A nanobody against a BolA family transcriptional regulator

The surface covered by this nanobody was a mostly helical face of a BolA family transcriptional regulator from Pseudomonadota, together with an adjoining loop and strand. All structures and binding outcomes described here were computed rather than measured.

Target sequence: MSDLKYIILDKIKQNIVCENVEVNNKSHLHQHHAQSPKNNNSHFEVIISSAELKKLKIVDAHKKIYTILNEEMKNIIHSLEIKIN

Starting nanobody: QVQLVESGGGLVQPGGSLRLSCAASGRGFSKYWMNWVRQPPGKGLEWVSGIDPYGHLPVYADSVEGRFTIIRDNDKKMVYLQMTSLKTEDTAVYYCAKDKPPFGVEFSGYDSEGQGTQVTVSS

A model of the two together, with the target as the first chain:
Amino acid sequence: MSDLKYIILDKIKQNIVCENVEVNNKSHLHQHHAQSPKNNNSHFEVIISSAELKKLKIVDAHKKIYTILNEEMKNIIHSLEIKIN
Amino acid sequence: QVQLVESGGGLVQPGGSLRLSCAASGRGFSKYWMNWVRQPPGKGLEWVSGIDPYGHLPVYADSVEGRFTIIRDNDKKMVYLQMTSLKTEDTAVYYCAKDKPPFGVEFSGYDSEGQGTQVTVSS
């Protein structure tokens, strides 16, 4: 199963003006041993530097990213953390 | 029509904990970003925390980050705010609020629909 972080990175770069974007797959830190099928694309951290986002209220900046990633948030991602520098 | 009823407030000492609950009734609860907002004595509304419709992207005001946790349960139509390390500055009436439609666009306002629940942090 391919790592979703590259799709997340591409979608953010296509839709938001950024100086820097880092996407970290953190799913391995949250896996439960031996009881259910693993989801290796469940937990992500996005660290982003963007003057466009810094002009928004923090919740509006998060909603913009949520909207860009709506399909992934609906179907795959269980937890997303966003840090806007 | 979505109706919201807040509960779980009370009097606590600084450093204490409370869990606020917001019970929703009606259709369409799972389609909205949900928020906690608060009104300190003699002041206007202050946004505290929000969470996406799926419960996967919690967001916090700087003043509560690391101390408060927002959780939603779409099956039970509930939103919670777990508050820890409470400060006197957290004293306020707390309201549960839904975003206005349409789903997924930039935030344009709050609908505060209940009477709120009082949180008092005092020695």
């Amino acid at each position: 199963m391919s790592d979703l972080k590259y799709i997340i990175l591409d979608k953010i770069k296509q839709n938001i003006v950024c100086e820097n974007v880092e996407v970290n797959n953190k799913s391995h830190l949250h896996q439960h041993h031996a009881q259910s099928p693993k989801n290796n694309n469940s937990h992500f951290e996005v660290i982003i530097s963007s003057a466009e986002l810094k002009k928004l209220k923090i919740v509006d900046a998060h909603k913009k990213i949520y909207t860009i990633l709506n399909e992934e948030m609906k179907n795959i991602i269980h937890s997303l953390e966003i840090k806007i520098n | 029509q979505v109706q919201l009823v807040e509960s779980g407030g009370g009097l606590v000492q600084p450093g204490g904990s409370l869990r606020l609950s917001c019970a929703a009734s009606g259709r369409g609860f799972s389609k909205y970003w949900m928020n906690w907002v608060r009104q300190p004595p003699g002041k206007g509304l202050e946004w505290v925390s929000g969470i996406d419709p799926y419960g996967h992207l919690p967001v916090y005001a700087d003043s509560v980050e690391g101390r408060f946790t927002i959780i939603r349960d779409n099956d039970k139509k509930m939103v919670y705010l777990q508050m820890t390390s409470l400060k006197t500055e957290d004293t306020a009436v707390y309201y549960c609020a839904k975003d206005k439609p349409p789903f997924g666009v930039e935030f344009s306002g709050y609908d505060s629909e209940g009477q709120g629940t009082q949180v008092t942090v005092s020695s």

Numbering runs sequentially along each chain, not by an antibody scheme, and residues belong to the binder unless marked as the target's. In the starting model, L57 sat among target H62, Y66, L80 and I82. H56 hydrogen-bonded to the backbone of target M73 and I77 and paired its own backbone with that of target L80. W33, D52, P53 and Y54 gathered around target Y66, W47 and V59 covered target I58 and V59, and D99 formed a salt bridge with target K63.

1. L57A+F107P gave a mutant predicted to bind far more loosely than the starting design. L57 had lain against target H62, Y66, L80 and I82, and F107 against target K63, but the mutant could not be placed reliably. Alanine would probably leave a gap over that largely hydrophobic patch, although its effect was not separated from the proline's.

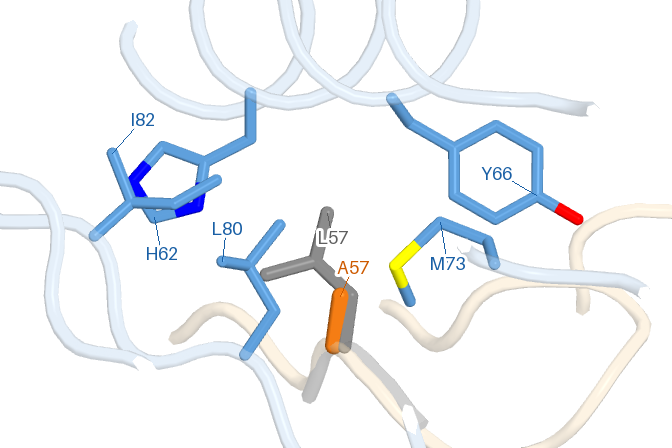
L57A is shown with the old side chain in gray, the new one in orange, and target H62, Y66, L80 and I82 in blue. The close-ups each come from a single predicted structure, whose polar contacts are dashed; the text counts only contacts that most of the models share.

2. With L57F+F103G, the predicted affinity fell steeply. No dependable binding mode emerged. F103 had made no steady contact with the target, so suspicion fell on position 57, where a rigid ring may not fit the space that leucine occupied between the target's helix and strand.

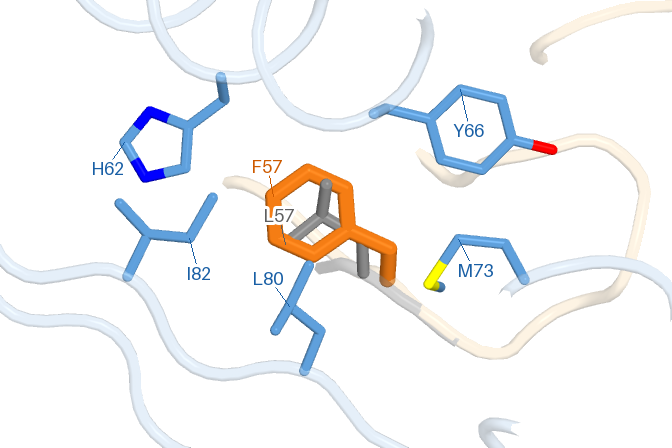
L57F is shown among target H62, Y66, L80 and I82.

3. Following P53F+Y54W, modelled binding was greatly reduced. Both original residues had rested on target Y66, and Y54 had also reached target M73 and K74. The mutant's position was uncertain. Enlarging both neighbours could have crowded the target's tyrosine, and losing the proline could have loosened the binder's loop.

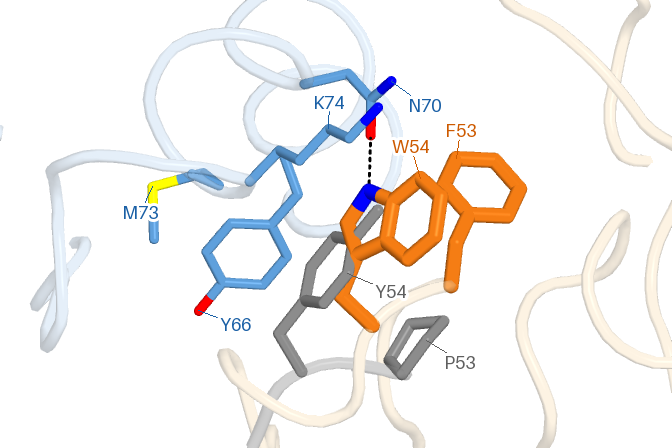
P53F+Y54W is shown beside target Y66, N70, M73 and K74.

4. Judged against the starting design, still the best so far, V59R+F107H had a far looser predicted hold. V59 had met target I58, V59 and H62, and F107 had met target K63, but the new contacts could not be trusted. A long, charged arginine seemed a poor match for the valine's greasy surroundings, though the histidine may also have contributed.

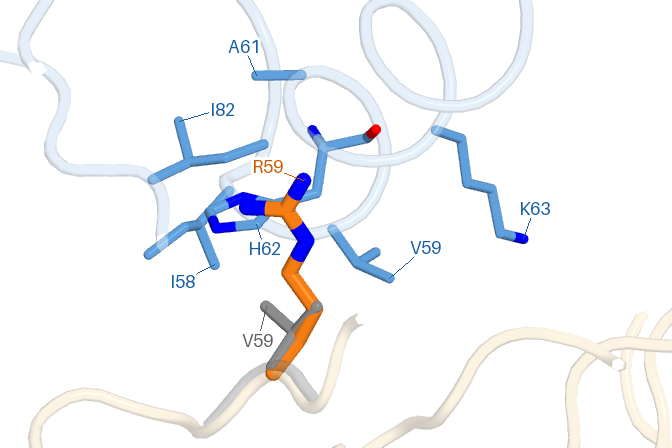
V59R, laid onto the earlier design's pose, is shown near target I58, V59 and H62.

5. The binder was changed by W33V+F107Y, and a severe impairment of binding was predicted. W33 had spanned target K63 and Y66, with F107 also against that lysine. The mutant found no convincing position. Valine offers much less surface than tryptophan, which seemed a likelier cause than the added hydroxyl at 107.

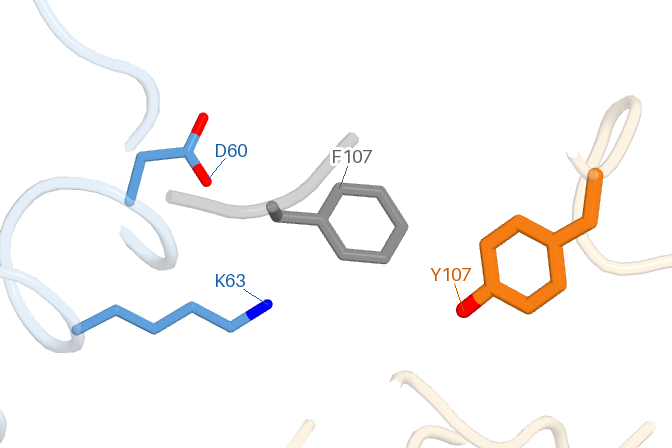
F107Y, laid onto the earlier design's pose, is shown with target D60 and K63.

6. Once the binder acquired H56K+F107P, the complex was expected to be more stable, and both replacements were carried forward. Like the histidine, K56 hydrogen-bonded to the backbone of target M73 and I77, lay along those residues and target H78, and kept the backbone pairing with target L80. P107 gave up the contact with target K63, so the contacts did not explain the gain. A flexible ammonium group may suit backbone carbonyls better. The tolerance of proline here also pointed to L57A as the trouble in the first mutant.

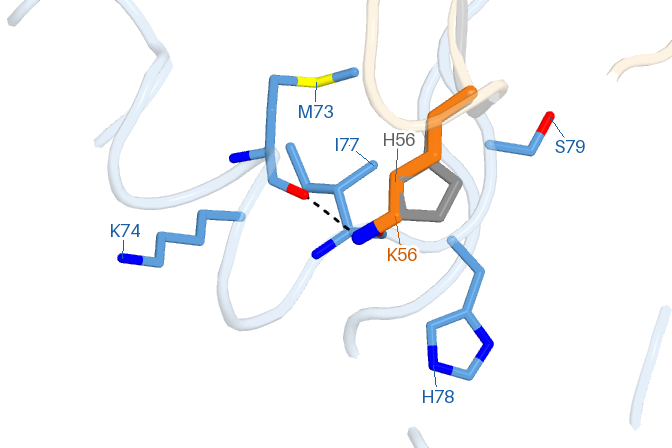
H56K is shown against target M73, I77 and H78.

7. D52Y+K56H was computed to bind far more loosely than the best design so far. D52 had touched target Y66 and K56 had held the target's loop, but the mutant had no reliable placement. Histidine at 56 had been compatible with the starting interface, so crowding by the new tyrosine was the more plausible main cause.

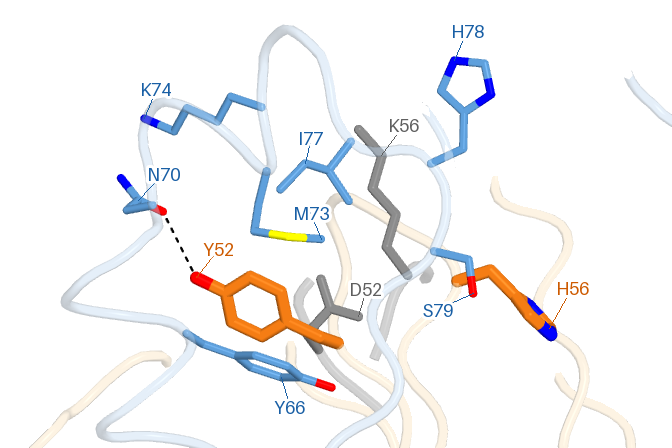
D52Y+K56H is shown with target Y66, M73, I77 and H78.

8. With Y54D+K56V, the modelled affinity dropped sharply. D54 stayed against target K74 and exchanged ring packing on target Y66 for a hydrogen bond, while W33 picked up target H62. V56 kept the packing and the backbone pairing, and also touched target S79, but lost the hydrogen bonds to target M73 and I77. Covering those backbone groups without a donor was probably costly, as losing the ring may have been.

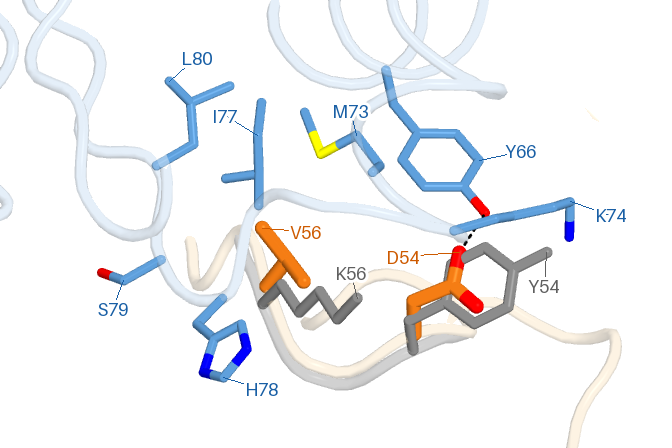
Y54D+K56V is shown beside target Y66, M73, K74, I77 and S79.

9. Following L57W+V105K, predicted binding was much weaker, and the arrangement of the complex became uncertain. V105 had lacked a steady partner, whereas L57 had been nestled among target H62, Y66, L80 and I82. Tryptophan was probably too large there, in keeping with the phenylalanine mutant.

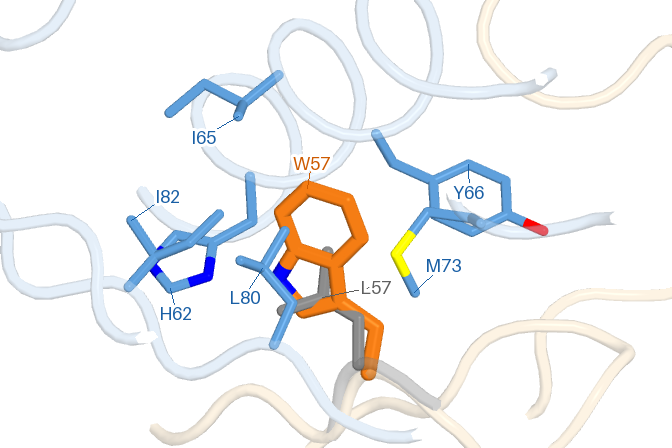
L57W is shown among target H62, I65, Y66, L80 and I82.

10. Compared with the best design so far, V59Q+V105Y held the target far less firmly in the prediction. V59 had been lying against target I58 and H62, with V105 making no lasting contact, and neither new residue could be located with confidence. As with arginine, a longer, polar side chain at 59 may have been unsuited to this hydrophobic spot.

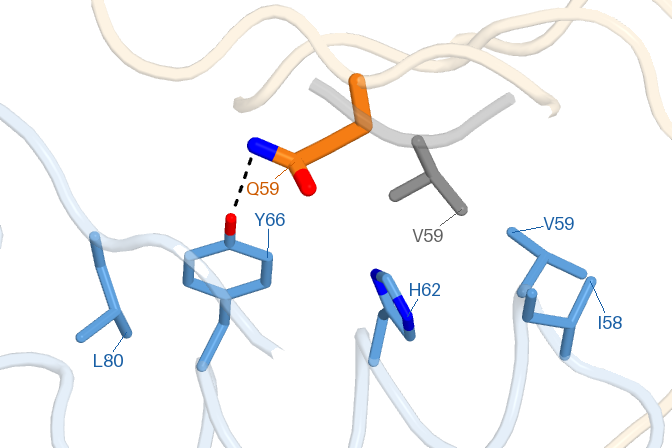
V59Q is shown near target I58, V59 and H62.

11. The binder received P58T+P101G, and the computed result was enhanced binding, so both were kept. Position 58 went from grazing target L80 to grazing target H62, and position 101 had no steady contact before or after. Elsewhere, D52 gained a hydrogen bond to target Y66 and Y54 regained contact with target M73. Removing the prolines may have let the backbone settle, but neither replacement could be credited alone.

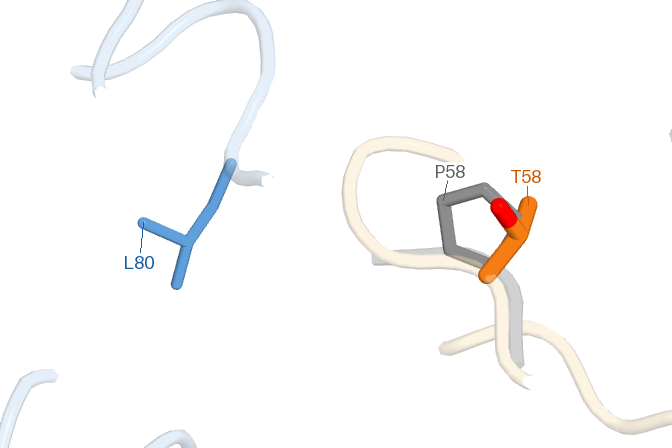
P58T is shown with target L80.

12. When the binder took on K56Y+S108K, the complex was predicted to be far less stable. K56 had hydrogen-bonded to the backbone of target M73 and I77, and S108 to target D60. The mutant gave no trustworthy geometry. Tyrosine probably could not put a donor where lysine had, and a lysine at 108 may have been too long to stand in for serine.

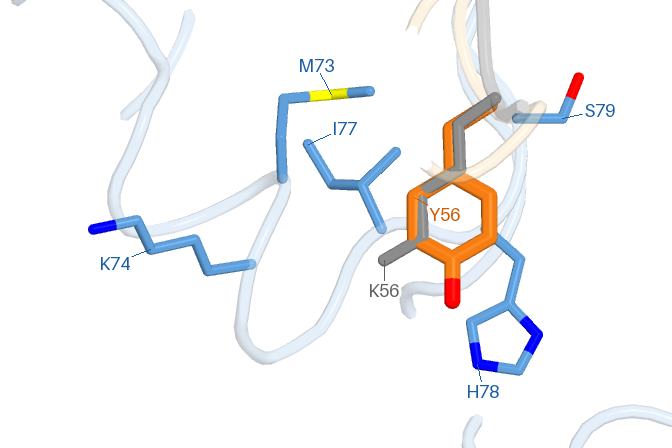
K56Y is shown against target M73, I77 and H78.

13. Y54R+V105T was predicted to bind more tightly than the best design so far, and took its place. Y54 had leaned on target Y66, M73 and K74. R54 kept the contact with target K74 and hydrogen-bonded to target Y66 and N70, while position 105 still had no steady partner. W33 also gained target V59 and H62, and binder V59 regained target V59. Arginine's reach and donor groups offered a reasonable explanation, though the threonine was not tested separately.

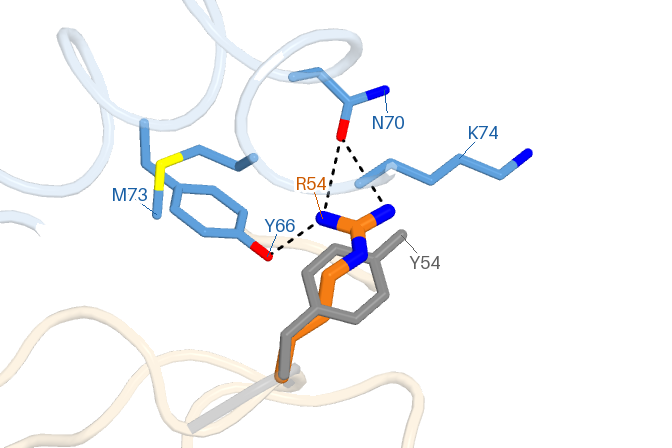
Y54R is shown beside target Y66, N70, M73 and K74.

14. With F103D+Y110F, the computed affinity fell. F103 had brushed target Y66 and T67, and D103 made no steady contact, while position 110 skimmed target V59 with either ring. Losing a little hydrophobic cover may have mattered, but such marginal contacts explained little.

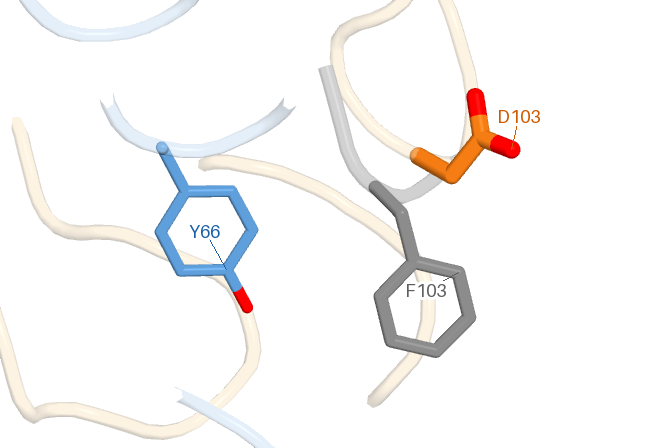
F103D is shown with target Y66.

15. Following K56F+P107L, binding was predicted to be greatly reduced, and the mutant could not be positioned with any certainty. P107 had only grazed target D60 and K63. A phenylalanine side chain cannot make the hydrogen bonds that K56 had made to the target's backbone, so that replacement was the stronger suspect.

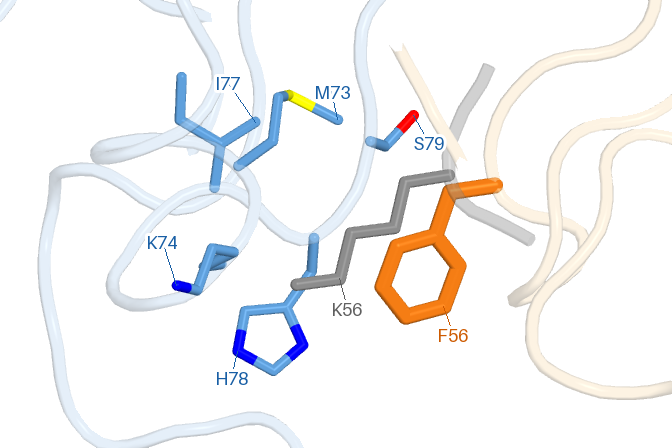
K56F is shown against target M73, I77 and H78.

16. Set against the best design so far, V59T+Y110L had a much looser modelled grip. V59 had contacted target I58, V59 and H62, and Y110 had just reached target V59. No reliable complex emerged. Threonine is close to valine in shape, so polarity alone may be unwelcome at 59, although losing the ring at 110 could also have disturbed the binder.

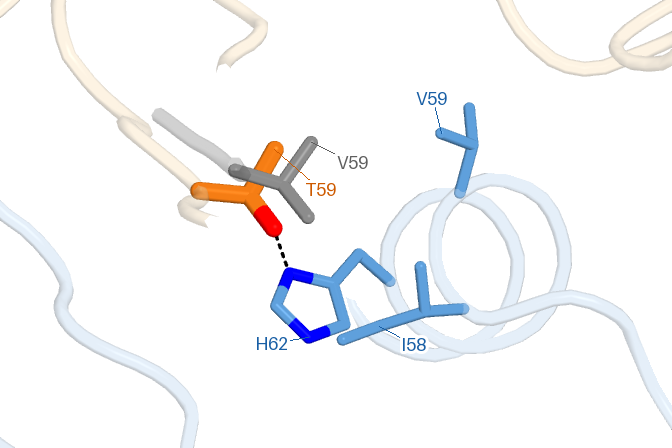
V59T is shown near target I58, V59 and H62.

17. The binder was altered by L57N+P107V, and predicted binding suffered badly. The new contacts were uncertain. Asparagine is roughly leucine's size, but would bring a polar amide up to target L80 and I82, suggesting that the site needed hydrophobicity as well as fit. Replacing P107, at the fringe of target D60 and K63, may have added to the loss.

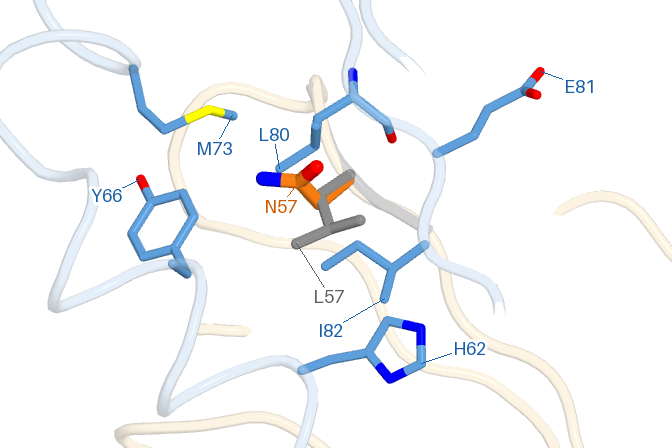
L57N, laid onto the earlier design's pose, is shown among target H62, Y66, L80 and I82.

18. Given K56R+G104R, the complex was expected to be much less stable, and its geometry was unresolved. Arginine preserved the charge at 56, but its broad head may not have fitted against the backbone of target M73 and I77. Equally, G104 had lightly touched target K63 and T67, where an arginine could bring both crowding and charge repulsion.

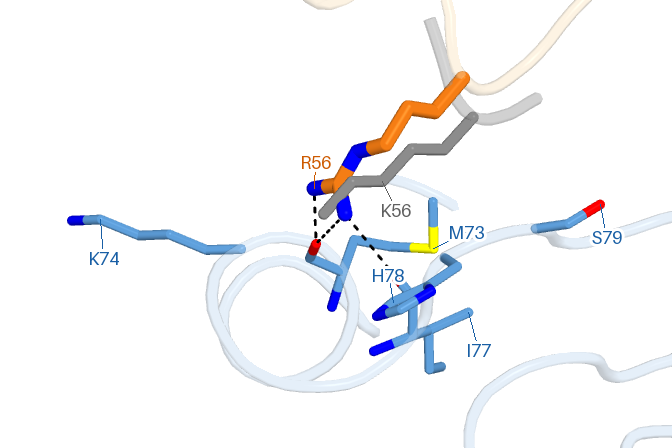
K56R is shown against target M73, I77 and H78.

19. P53E+S108D came out as a far looser binder, by prediction, than the best design so far. E53 traded packing against target Y66 for a hydrogen bond to it. D108 lost the serine's hydrogen bonds to target D60 and K63, perhaps through repulsion by the target's aspartate. W33 also left target H62 and R54 lost its bond to target N70, so the disturbance spread beyond the replaced residues.

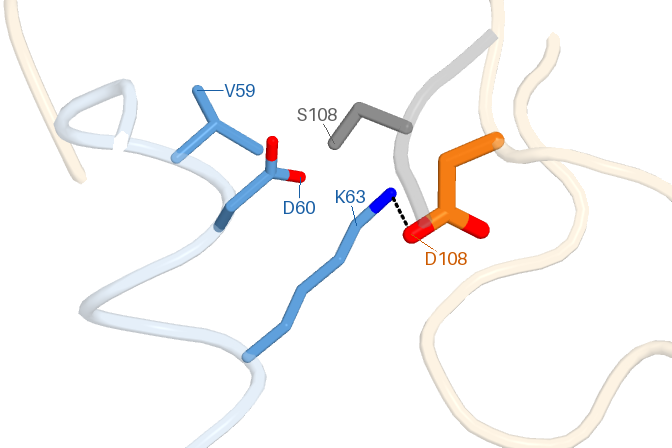
S108D is shown with target V59, D60 and K63.

The best design overall was mutant 13, which carried Y54R+H56K+P58T+P101G+V105T+F107P. It was predicted to bind far better than the start, with a confidently modelled interface.

Final sequence: QVQLVESGGGLVQPGGSLRLSCAASGRGFSKYWMNWVRQPPGKGLEWVSGIDPRGKLTVYADSVEGRFTIIRDNDKKMVYLQMTSLKTEDTAVYYCAKDKGPFGTEPSGYDSEGQGTQVTVSS

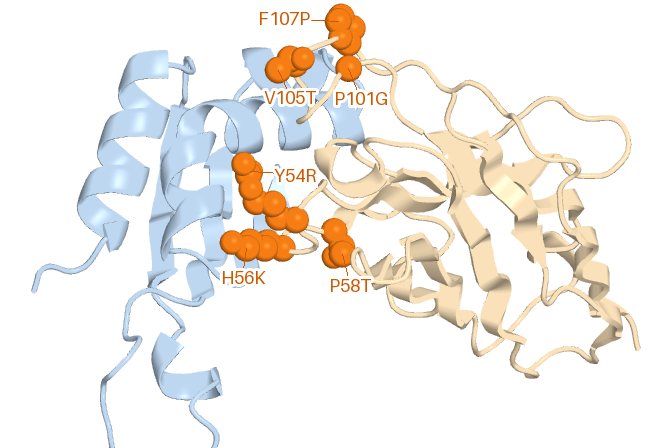
The whole final complex is shown with the target in pale blue, the binder in pale orange, and side chains that differ from the start as orange spheres.

The predictions favored a binder with compact hydrophobic side chains at its centre: leucine at 57 against target H62, Y66, L80 and I82, and valine at 59 against target I58, V59 and H62, supported by W33 and W47. Around these they favored well-placed hydrogen bonds, with lysine at 56 for the backbone of target M73 and I77, arginine at 54 for target Y66 and N70, and D52, beside P53, for target Y66. Target K63 was held by the D99 salt bridge, the E106 backbone and a small, neutral serine at 108, which also bonded to target D60.

The predictions disfavored smaller, aromatic or polar residues at 57, polar or charged ones at 59, valine, arginine, phenylalanine or tyrosine at 56, bulk at 52 and 53, and either charge at 108. Because replacements always came in pairs, these preferences were inferences. Every predicted gain left the hydrophobic centre intact and changed the polar contacts or loop residues around it.